Side-chain replacements in a minibinder for a GIY-YIG domain-containing protein

The target, a GIY-YIG domain-containing protein from Roseovarius aestuarii, has this sequence: MNTTVTWTGNSGSQYRFDVFPVGTQFNPISGVYVACRRLITGQFEALYVGETQSFKDRLNVNAGNHDGLRCAARNGMTHIGAIVSTSSAERLRIETDLRHGLNPSCNKQSVNPRLNMRRR

The starting design is a helical minibinder of 66 residues: NERRRRQAELIKKLLELVKDNPDFRGLRWTLSVILEDLRNGRADYSDEKIRRKAESFYQVIKEMAQ

Predicted starting complex, target first:
């Protein structure tokens, strides 16, 4: 049984993600993922957006040492959304669009603030 | 200190619900990260925030067990 969630990027583009419980075993395929928390309403709050050449490596093998995913865990991550994308440029475009449109709390730790800089 | 102890006990109760079941290994990891932060003083949750997290976890555990 597949759960899906559609998230809207800063561009207005809509991306339909398949959503799986944290701990699901993934194949080593490329794409964009969203660490998210299922709310009691049934909606999903996005906690961290990332991209990877291999879901298996990022989400199963190396998740414990990933700062963004550890932040998502601290913030109550229950699920991972995934969308397959084989193009590196496309993955980065989707990731950036969603980061800007959703502004997930755990991606703020991925941005290095500098003096006099403001978050957009 | 006493607030963090109460909160840690709540998280431990959730961990009891998912122990020894391999289907919940991801949720156990998530709960363990939260528990570690509470015990080490790295987390400063209001009681409301931790209650909302606990409700969310409990709902997910119920759905996965069905």
């Amino acid at each position: 049984m597949n759960t899906t969630v559609t998230w809207t990027g800063n561009s207005g583009s809509q991306y339909r993600f398949d959503v799986f419980p944290v701990g699901t075993q993934f194949n080593p395929i490329s794409g964009v993922y969203v660490a998210c928390r299922r709310l009691i309403t049934g909606q999903f709050e996005a906690l961290y957006v990332g991209e990877t050449q291999s879901f298996k490596d990022r989400l199963n093998v190396n998740a414990g040492n990933h700062d963004g995913l550890r932040c998502a865990a601290r913030n109550g991550m229950t699920h991972i959304g995934a969308i397959v994308s084989t193009s590196s440029a496309e993955r980065l475009r989707i990731e950036t669009d969603l980061r800007h449109g959703l502004n997930p709390s755990c991606n703020k730790q991925s941005v290095n603030p500098r003096l006099n800089m403001r978050r957009r | 200190n006493e607030r963090r102890r109460r909160q840690a006990e709540l998280i431990k109760k959730l961990l009891e619900l998912v122990k020894d079941n391999p289907d919940f290994r991801g949720l156990r990891w998530t709960l363990s990260v939260i528990l570690e932060d509470l015990r080490n003083g790295r987390a400063d949750y209001s009681d409301e925030k931790i209650r909302r997290k606990a409700e969310s976890f409990y709902q997910v555990i119920k759905e996965m067990a069905q």

The site includes a target helix carrying Arg70, Ala73, Arg74 and Asn75, the loop residues Gly76 and Met77, and strands bearing Pro21, Val22, Arg37, Arg38, Thr78 and His79. The binder's second helix lies mainly against the target helix, with Trp29 reaching the loop at target Ala63 and Gly64. Its third helix runs from target Asn75 across the strands.

Every structure here is computed, and every binding outcome is inferred from those structures without any measurement. Each round makes a replacement in the binder and compares the result with the working design, meaning the best so far.

The first round, Thr30Ile, is predicted to diminish binding sharply. In the binder's second helix, Thr30 rests against target Ala73 and hydrogen bonds to the backbone of Met77. With isoleucine, the binder finds no reliable placement. Both side chains branch close to the backbone, but isoleucine is larger and lacks a hydroxyl, so crowding or a lost hydrogen bond could be responsible. Threonine stays.

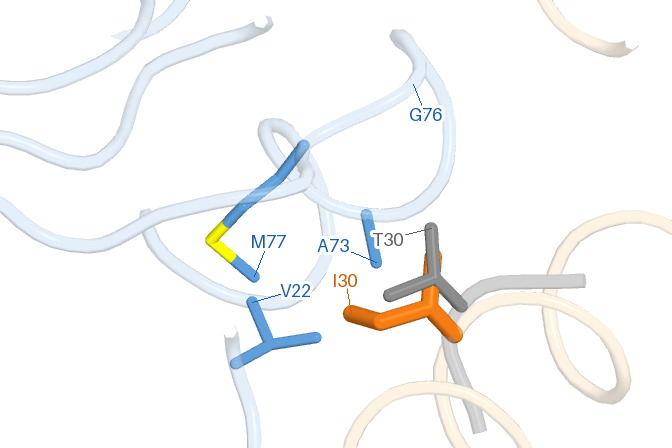
Thr30Ile near target Ala73, Gly76 and Met77, with the old side chain gray, the new one orange and target residues blue. Each close-up shows one of several predicted models, with close polar atoms joined by dashes; some don't hold up in repeat predictions, and the text doesn't count them.

Arg25Phe, earlier in the same helix, underperforms in silico. The arginine hydrogen bonds to the backbone of target Gly23, which a phenylalanine side chain cannot do. That loss may matter, but the variant has no dependable pose to inspect. The starting design remains the working design.

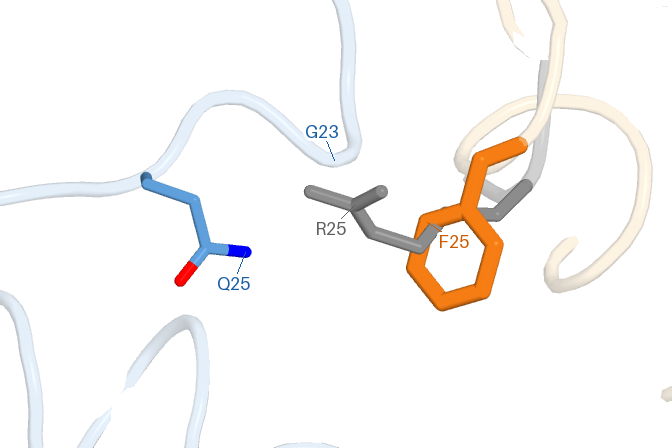
Arg25Phe beside target Gly23 and Gln25.

With Lys53Glu, in the third helix, the modelled interface improves greatly. Lysine lies against target Asn75, whereas glutamate touches both Asn75 and Gly76. Binder Lys49 also gains a hydrogen bond to target Asn75, and binder Arg52 gains a backbone hydrogen bond with target Arg37. Removing a positive charge near the target's Arg37 and Arg74 plausibly lets the helix settle better. Glu53 enters the working design.

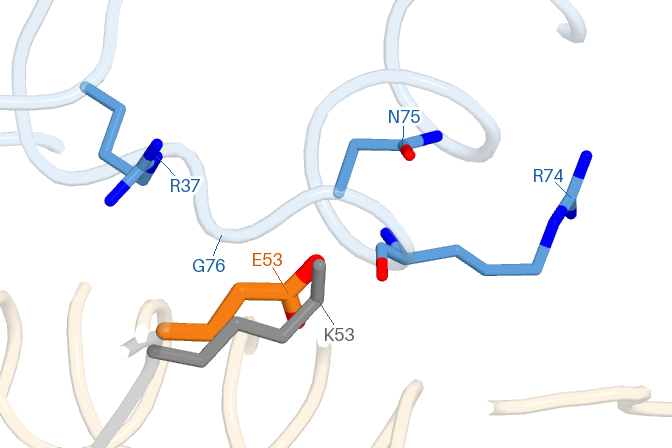
Lys53Glu among target Arg37, Arg74, Asn75 and Gly76.

Glu53Met is predicted to boost binding further, and methionine is carried forward. It touches the same target residues, Asn75 and Gly76, so the contacts alone do not explain the gain. A flexible, nonpolar chain may cover this patch without the cost of stripping water from a charged group. In hindsight, the preceding gain probably owes more to removing lysine than to adding a negative charge.

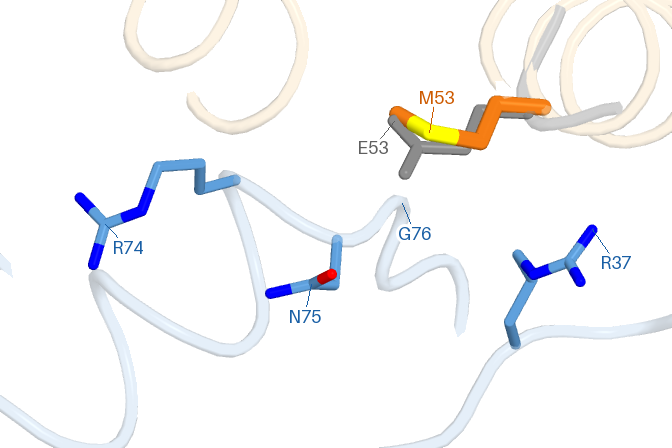
Glu53Met among target Arg37, Arg74, Asn75 and Gly76.

Val60Thr leaves predicted binding about the same. From the third helix, valine packs against target Arg38, Thr78 and His79. Threonine, similar in shape but polar, keeps Thr78 and His79, while binder Gln59 and Glu63 take up packing against Arg38. Elsewhere, binder Thr30 loses its hydrogen bond to target Met77, and binder Val33 and Arg42 draw away from target Arg70. These shifts may offset one another, and valine is retained.

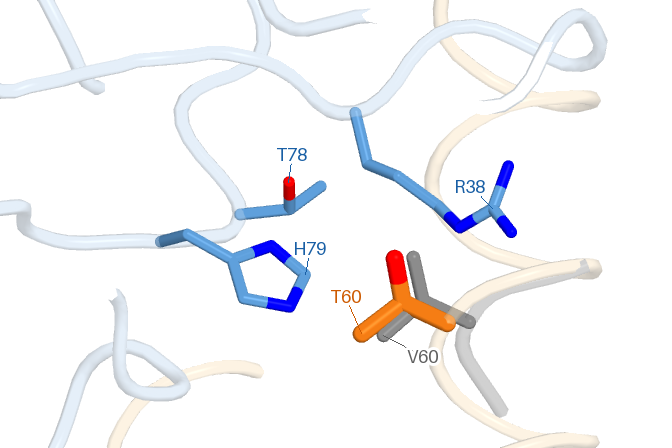
Val60Thr facing target Arg38, Thr78 and His79.

Next door, Gln59Leu performs on a par with the working design in silico. Glutamine only grazes target Arg38, while leucine packs against both Arg38 and Ile40. The added contact brings no evident benefit, perhaps because it lies at the edge of the interface. Gln59 stays.

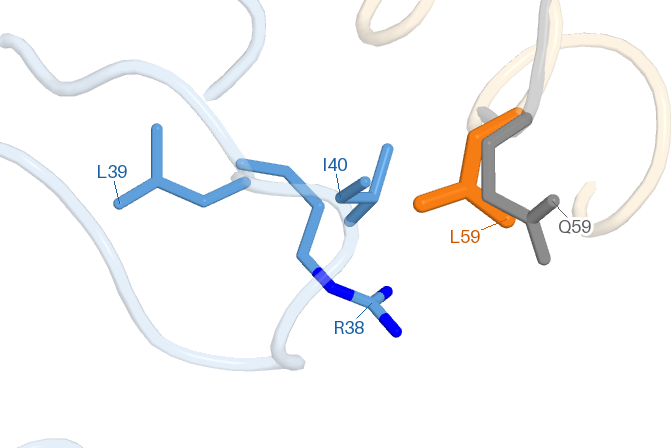
Gln59Leu near target Arg38, Leu39 and Ile40.

The modelled interface holds steady with Val33Ile, in the second helix. Valine touches target Arg70 and Ala73. Isoleucine keeps only Ala73, and binder Trp29 also loses its packing against Arg70. There seems to be room for an extra carbon but no reward for it, so valine remains.

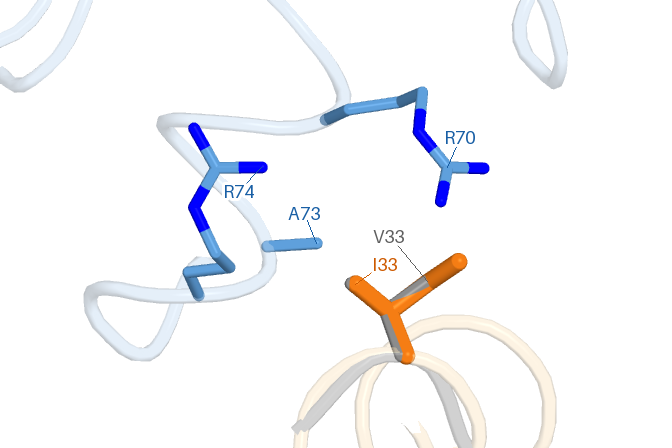
Val33Ile against target Arg70, Ala73 and Arg74.

Glu63Asp makes no appreciable difference to predicted binding. Near the end of the third helix, glutamate forms a salt bridge with target Arg38, and the shorter aspartate does too. Arginine's long, flexible chain can presumably meet either acid. The working design keeps glutamate.

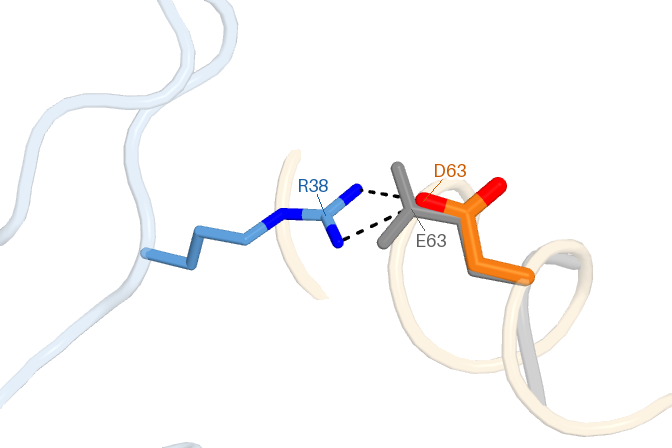
Glu63Asp opposite target Arg38.

Glu36Lys reverses a charge in the second helix, and the design fares about equally in silico. The salt bridge from glutamate to target Arg70 disappears, lysine finds no stable partner, and binder Val33 stops packing on Arg70. Salt bridges exposed to water often contribute little, since water serves the separated charges nearly as well, and that may apply here. Glu36 is kept.

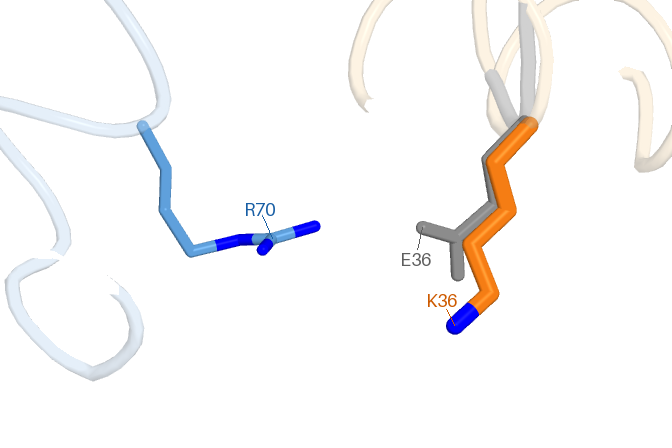
Glu36Lys opposite target Arg70.

The modelled interface deteriorates with Tyr45Glu. From the loop between the binder's second and third helices, tyrosine hydrogen bonds to the backbone of target Arg74. Glutamate makes no lasting target contact, despite the nearby positive charge. Binder Val33 shifts from target Arg70 to Arg74, and binder Arg42 moves away from Arg70. The likely cost is tyrosine's reach and its hydroxyl, which can donate a hydrogen bond where a carboxylate cannot. Tyrosine stays.

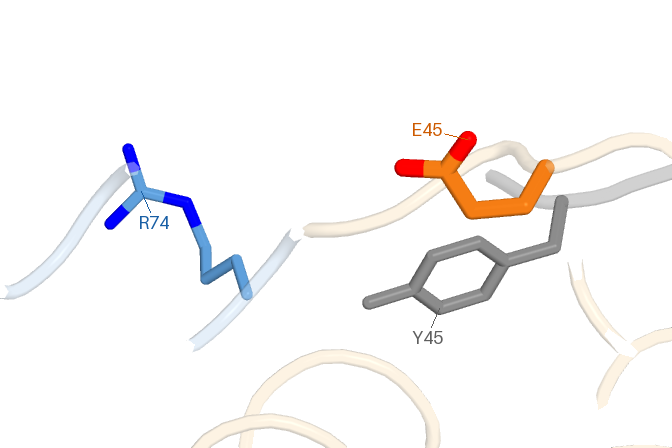
Tyr45Glu near target Arg74.

Glu36Gly removes a side chain altogether and leaves predicted binding essentially unchanged. As with lysine here, the salt bridge to target Arg70 goes, along with binder Val33's packing on that residue. This strengthens the inference that the bridge is dispensable. Glycine, which generally destabilizes helices, is not adopted.

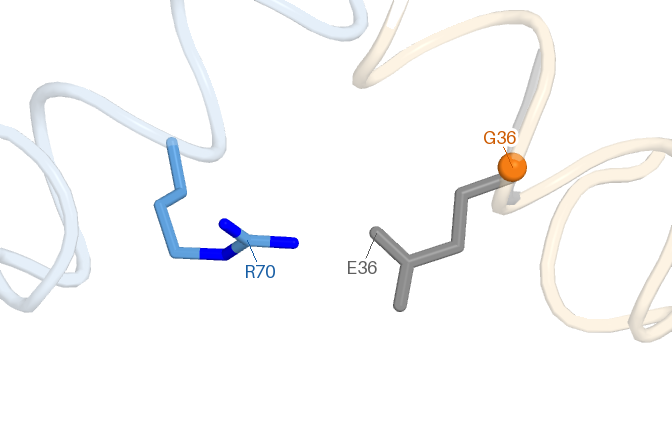
Glu36Gly opposite target Arg70.

Phe57Leu, in the third helix, roughly matches the working design in silico. The ring covers target Gly76 and Thr78, while leucine reaches only Thr78. Binder Met53 also loses Gly76, and binder Ser56 loses its packing on target Arg37 and its hydrogen bond to the Arg38 backbone. Meanwhile binder Trp29, Thr30 and Val33 pick up target Leu69, Gly76 and Arg74, respectively. The second helix appears to make up what the third gives away. Phenylalanine remains.

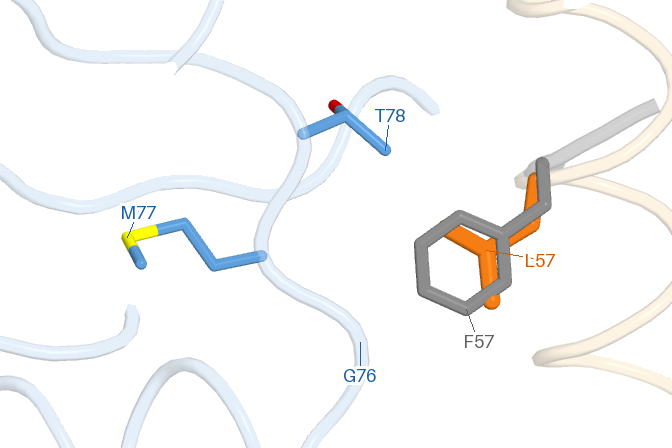
Phe57Leu over target Gly76, Met77 and Thr78.

Thr30Phe underperforms badly in silico. In place of threonine's fit against target Ala73 and its hydrogen bond to the Met77 backbone, there is no trustworthy bound arrangement. Like isoleucine, phenylalanine adds bulk and removes the hydroxyl. Because Val60Thr loses the same hydrogen bond without a predicted penalty, crowding may be the larger problem. Thr30 is retained.

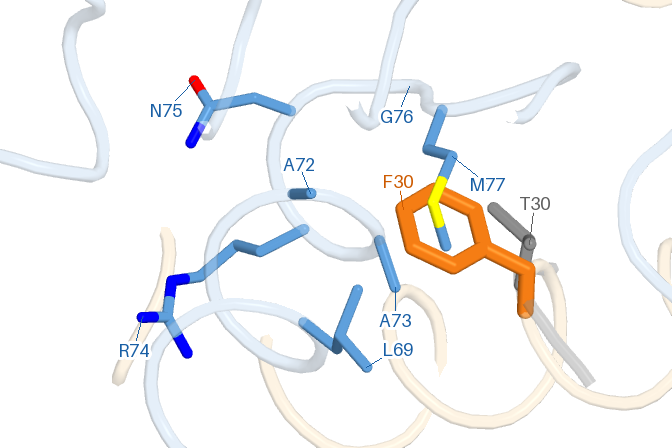
Thr30Phe laid onto the earlier design's pose, with target Leu69 and Ala72 through Met77.

Predicted binding hardly moves with Gln59Asp. Aspartate turns glutamine's glancing contact with target Arg38 into a salt bridge. Since neither this nor leucine's packing helps, position 59 seems to have little influence, and glutamine is left in place.

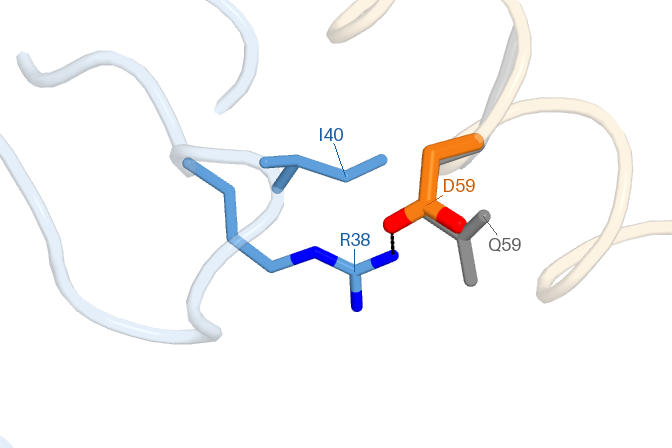
Gln59Asp near target Arg38 and Ile40.

Tyr45Trp is predicted to diminish binding severely. Tryptophan packs against target Arg74 but does not reproduce tyrosine's hydrogen bond to its backbone, and binder Ser56 loses its packing on target Arg37. An aromatic ring alone is evidently not enough, and the larger ring may also disturb how the binder sits. The working design keeps tyrosine.

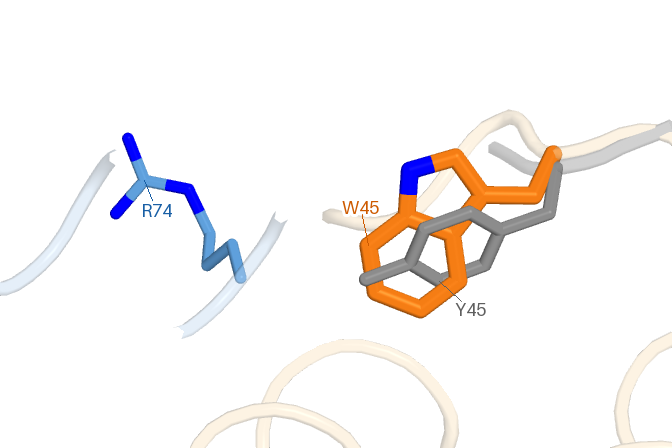
Tyr45Trp near target Arg74.

With Gly26Met, early in the second helix, the modelled interface deteriorates markedly. Glycine merely brushes target Val22 and Gly23, and methionine packs against both. However, binder Leu27 loses target Thr78, while binder Trp29 loses its packing on target Met77 and Thr30 its hydrogen bond there. The new side chain probably acts as a wedge, making local contact while lifting its neighbours off the target. Glycine stays.

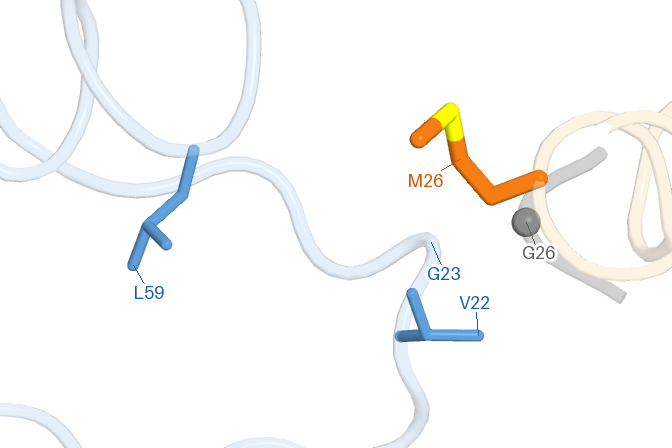
Gly26Met near target Val22, Gly23 and Leu59.

Glu63Arg leaves the modelled interface about as good as before. The salt bridge with target Arg38 gives way to packing between like charges, and binder Arg42 moves away from target Arg70. Arginines can stack against each other in water, which may soften the repulsion. Charge seems to matter little here, and glutamate is kept.

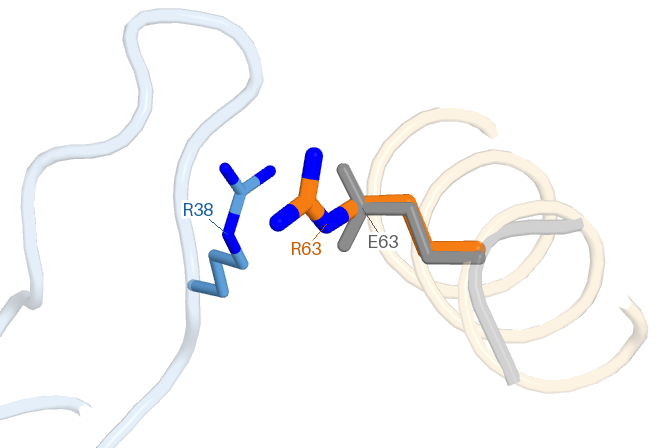
Glu63Arg opposite target Arg38.

Tyr45His underperforms in silico. Histidine only skims target Arg74 and Asn75, tyrosine's hydrogen bond to the Arg74 backbone is gone, and binder Trp29 loses its packing on target Arg70. Histidine can donate a hydrogen bond but is probably too short to make this one. Like glutamate and tryptophan, it is set aside.

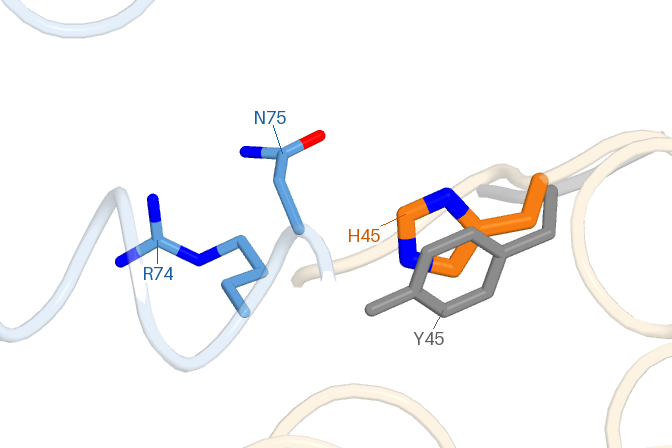
Tyr45His near target Arg74 and Asn75.

The best design overall differs from the start only by Lys53Met, reached by way of glutamate. It far outperforms the starting design in silico, and its interface is predicted with confidence. Its sequence is: NERRRRQAELIKKLLELVKDNPDFRGLRWTLSVILEDLRNGRADYSDEKIRRMAESFYQVIKEMAQ

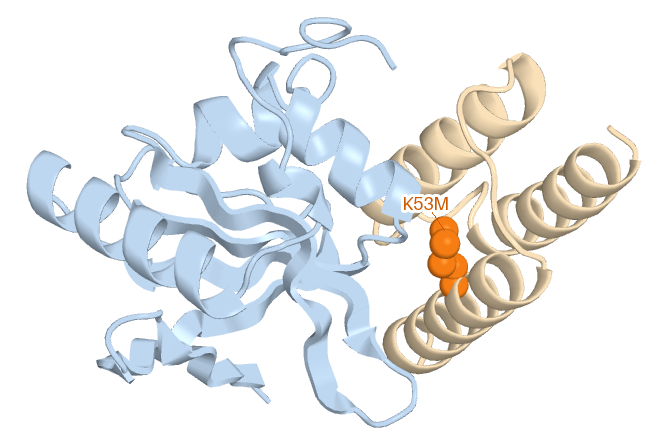
The final complex, with the target pale blue, the binder pale orange and the side chain that differs from the start shown as orange spheres.

The predictions favor a binder that fits closely along target Ala73 through Thr78. They favor threonine at binder position 30, against Ala73 and the Met77 backbone, and tyrosine at 45, reaching the Arg74 backbone. Over Asn75 and Gly76, position 53 does best with uncharged methionine, less well with glutamate and worst with lysine. Glycine at 26 appears to allow a close approach to target Val22 and Gly23. Arginine is preferred to phenylalanine at 25, although its hydrogen bond to Gly23 is not evident in the final model.

Around these, the modelled packing accepts valine or isoleucine at binder position 33, phenylalanine or leucine at 57, and valine or threonine at 60. Binder Leu27, Trp29, Ile34, Ser56 and Met64 add contact, and Asp37 pairs with target Arg74, but none of these is replaced, so their importance is untested.

The predictions argue against bulk at binder positions 26 and 30, lysine at 53, and giving up tyrosine at 45. Although the site is rich in arginine, charge pairing from positions 36, 59 and 63 makes little computed difference. What they favor is a snug, well-placed side chain where the binder meets the target's backbone.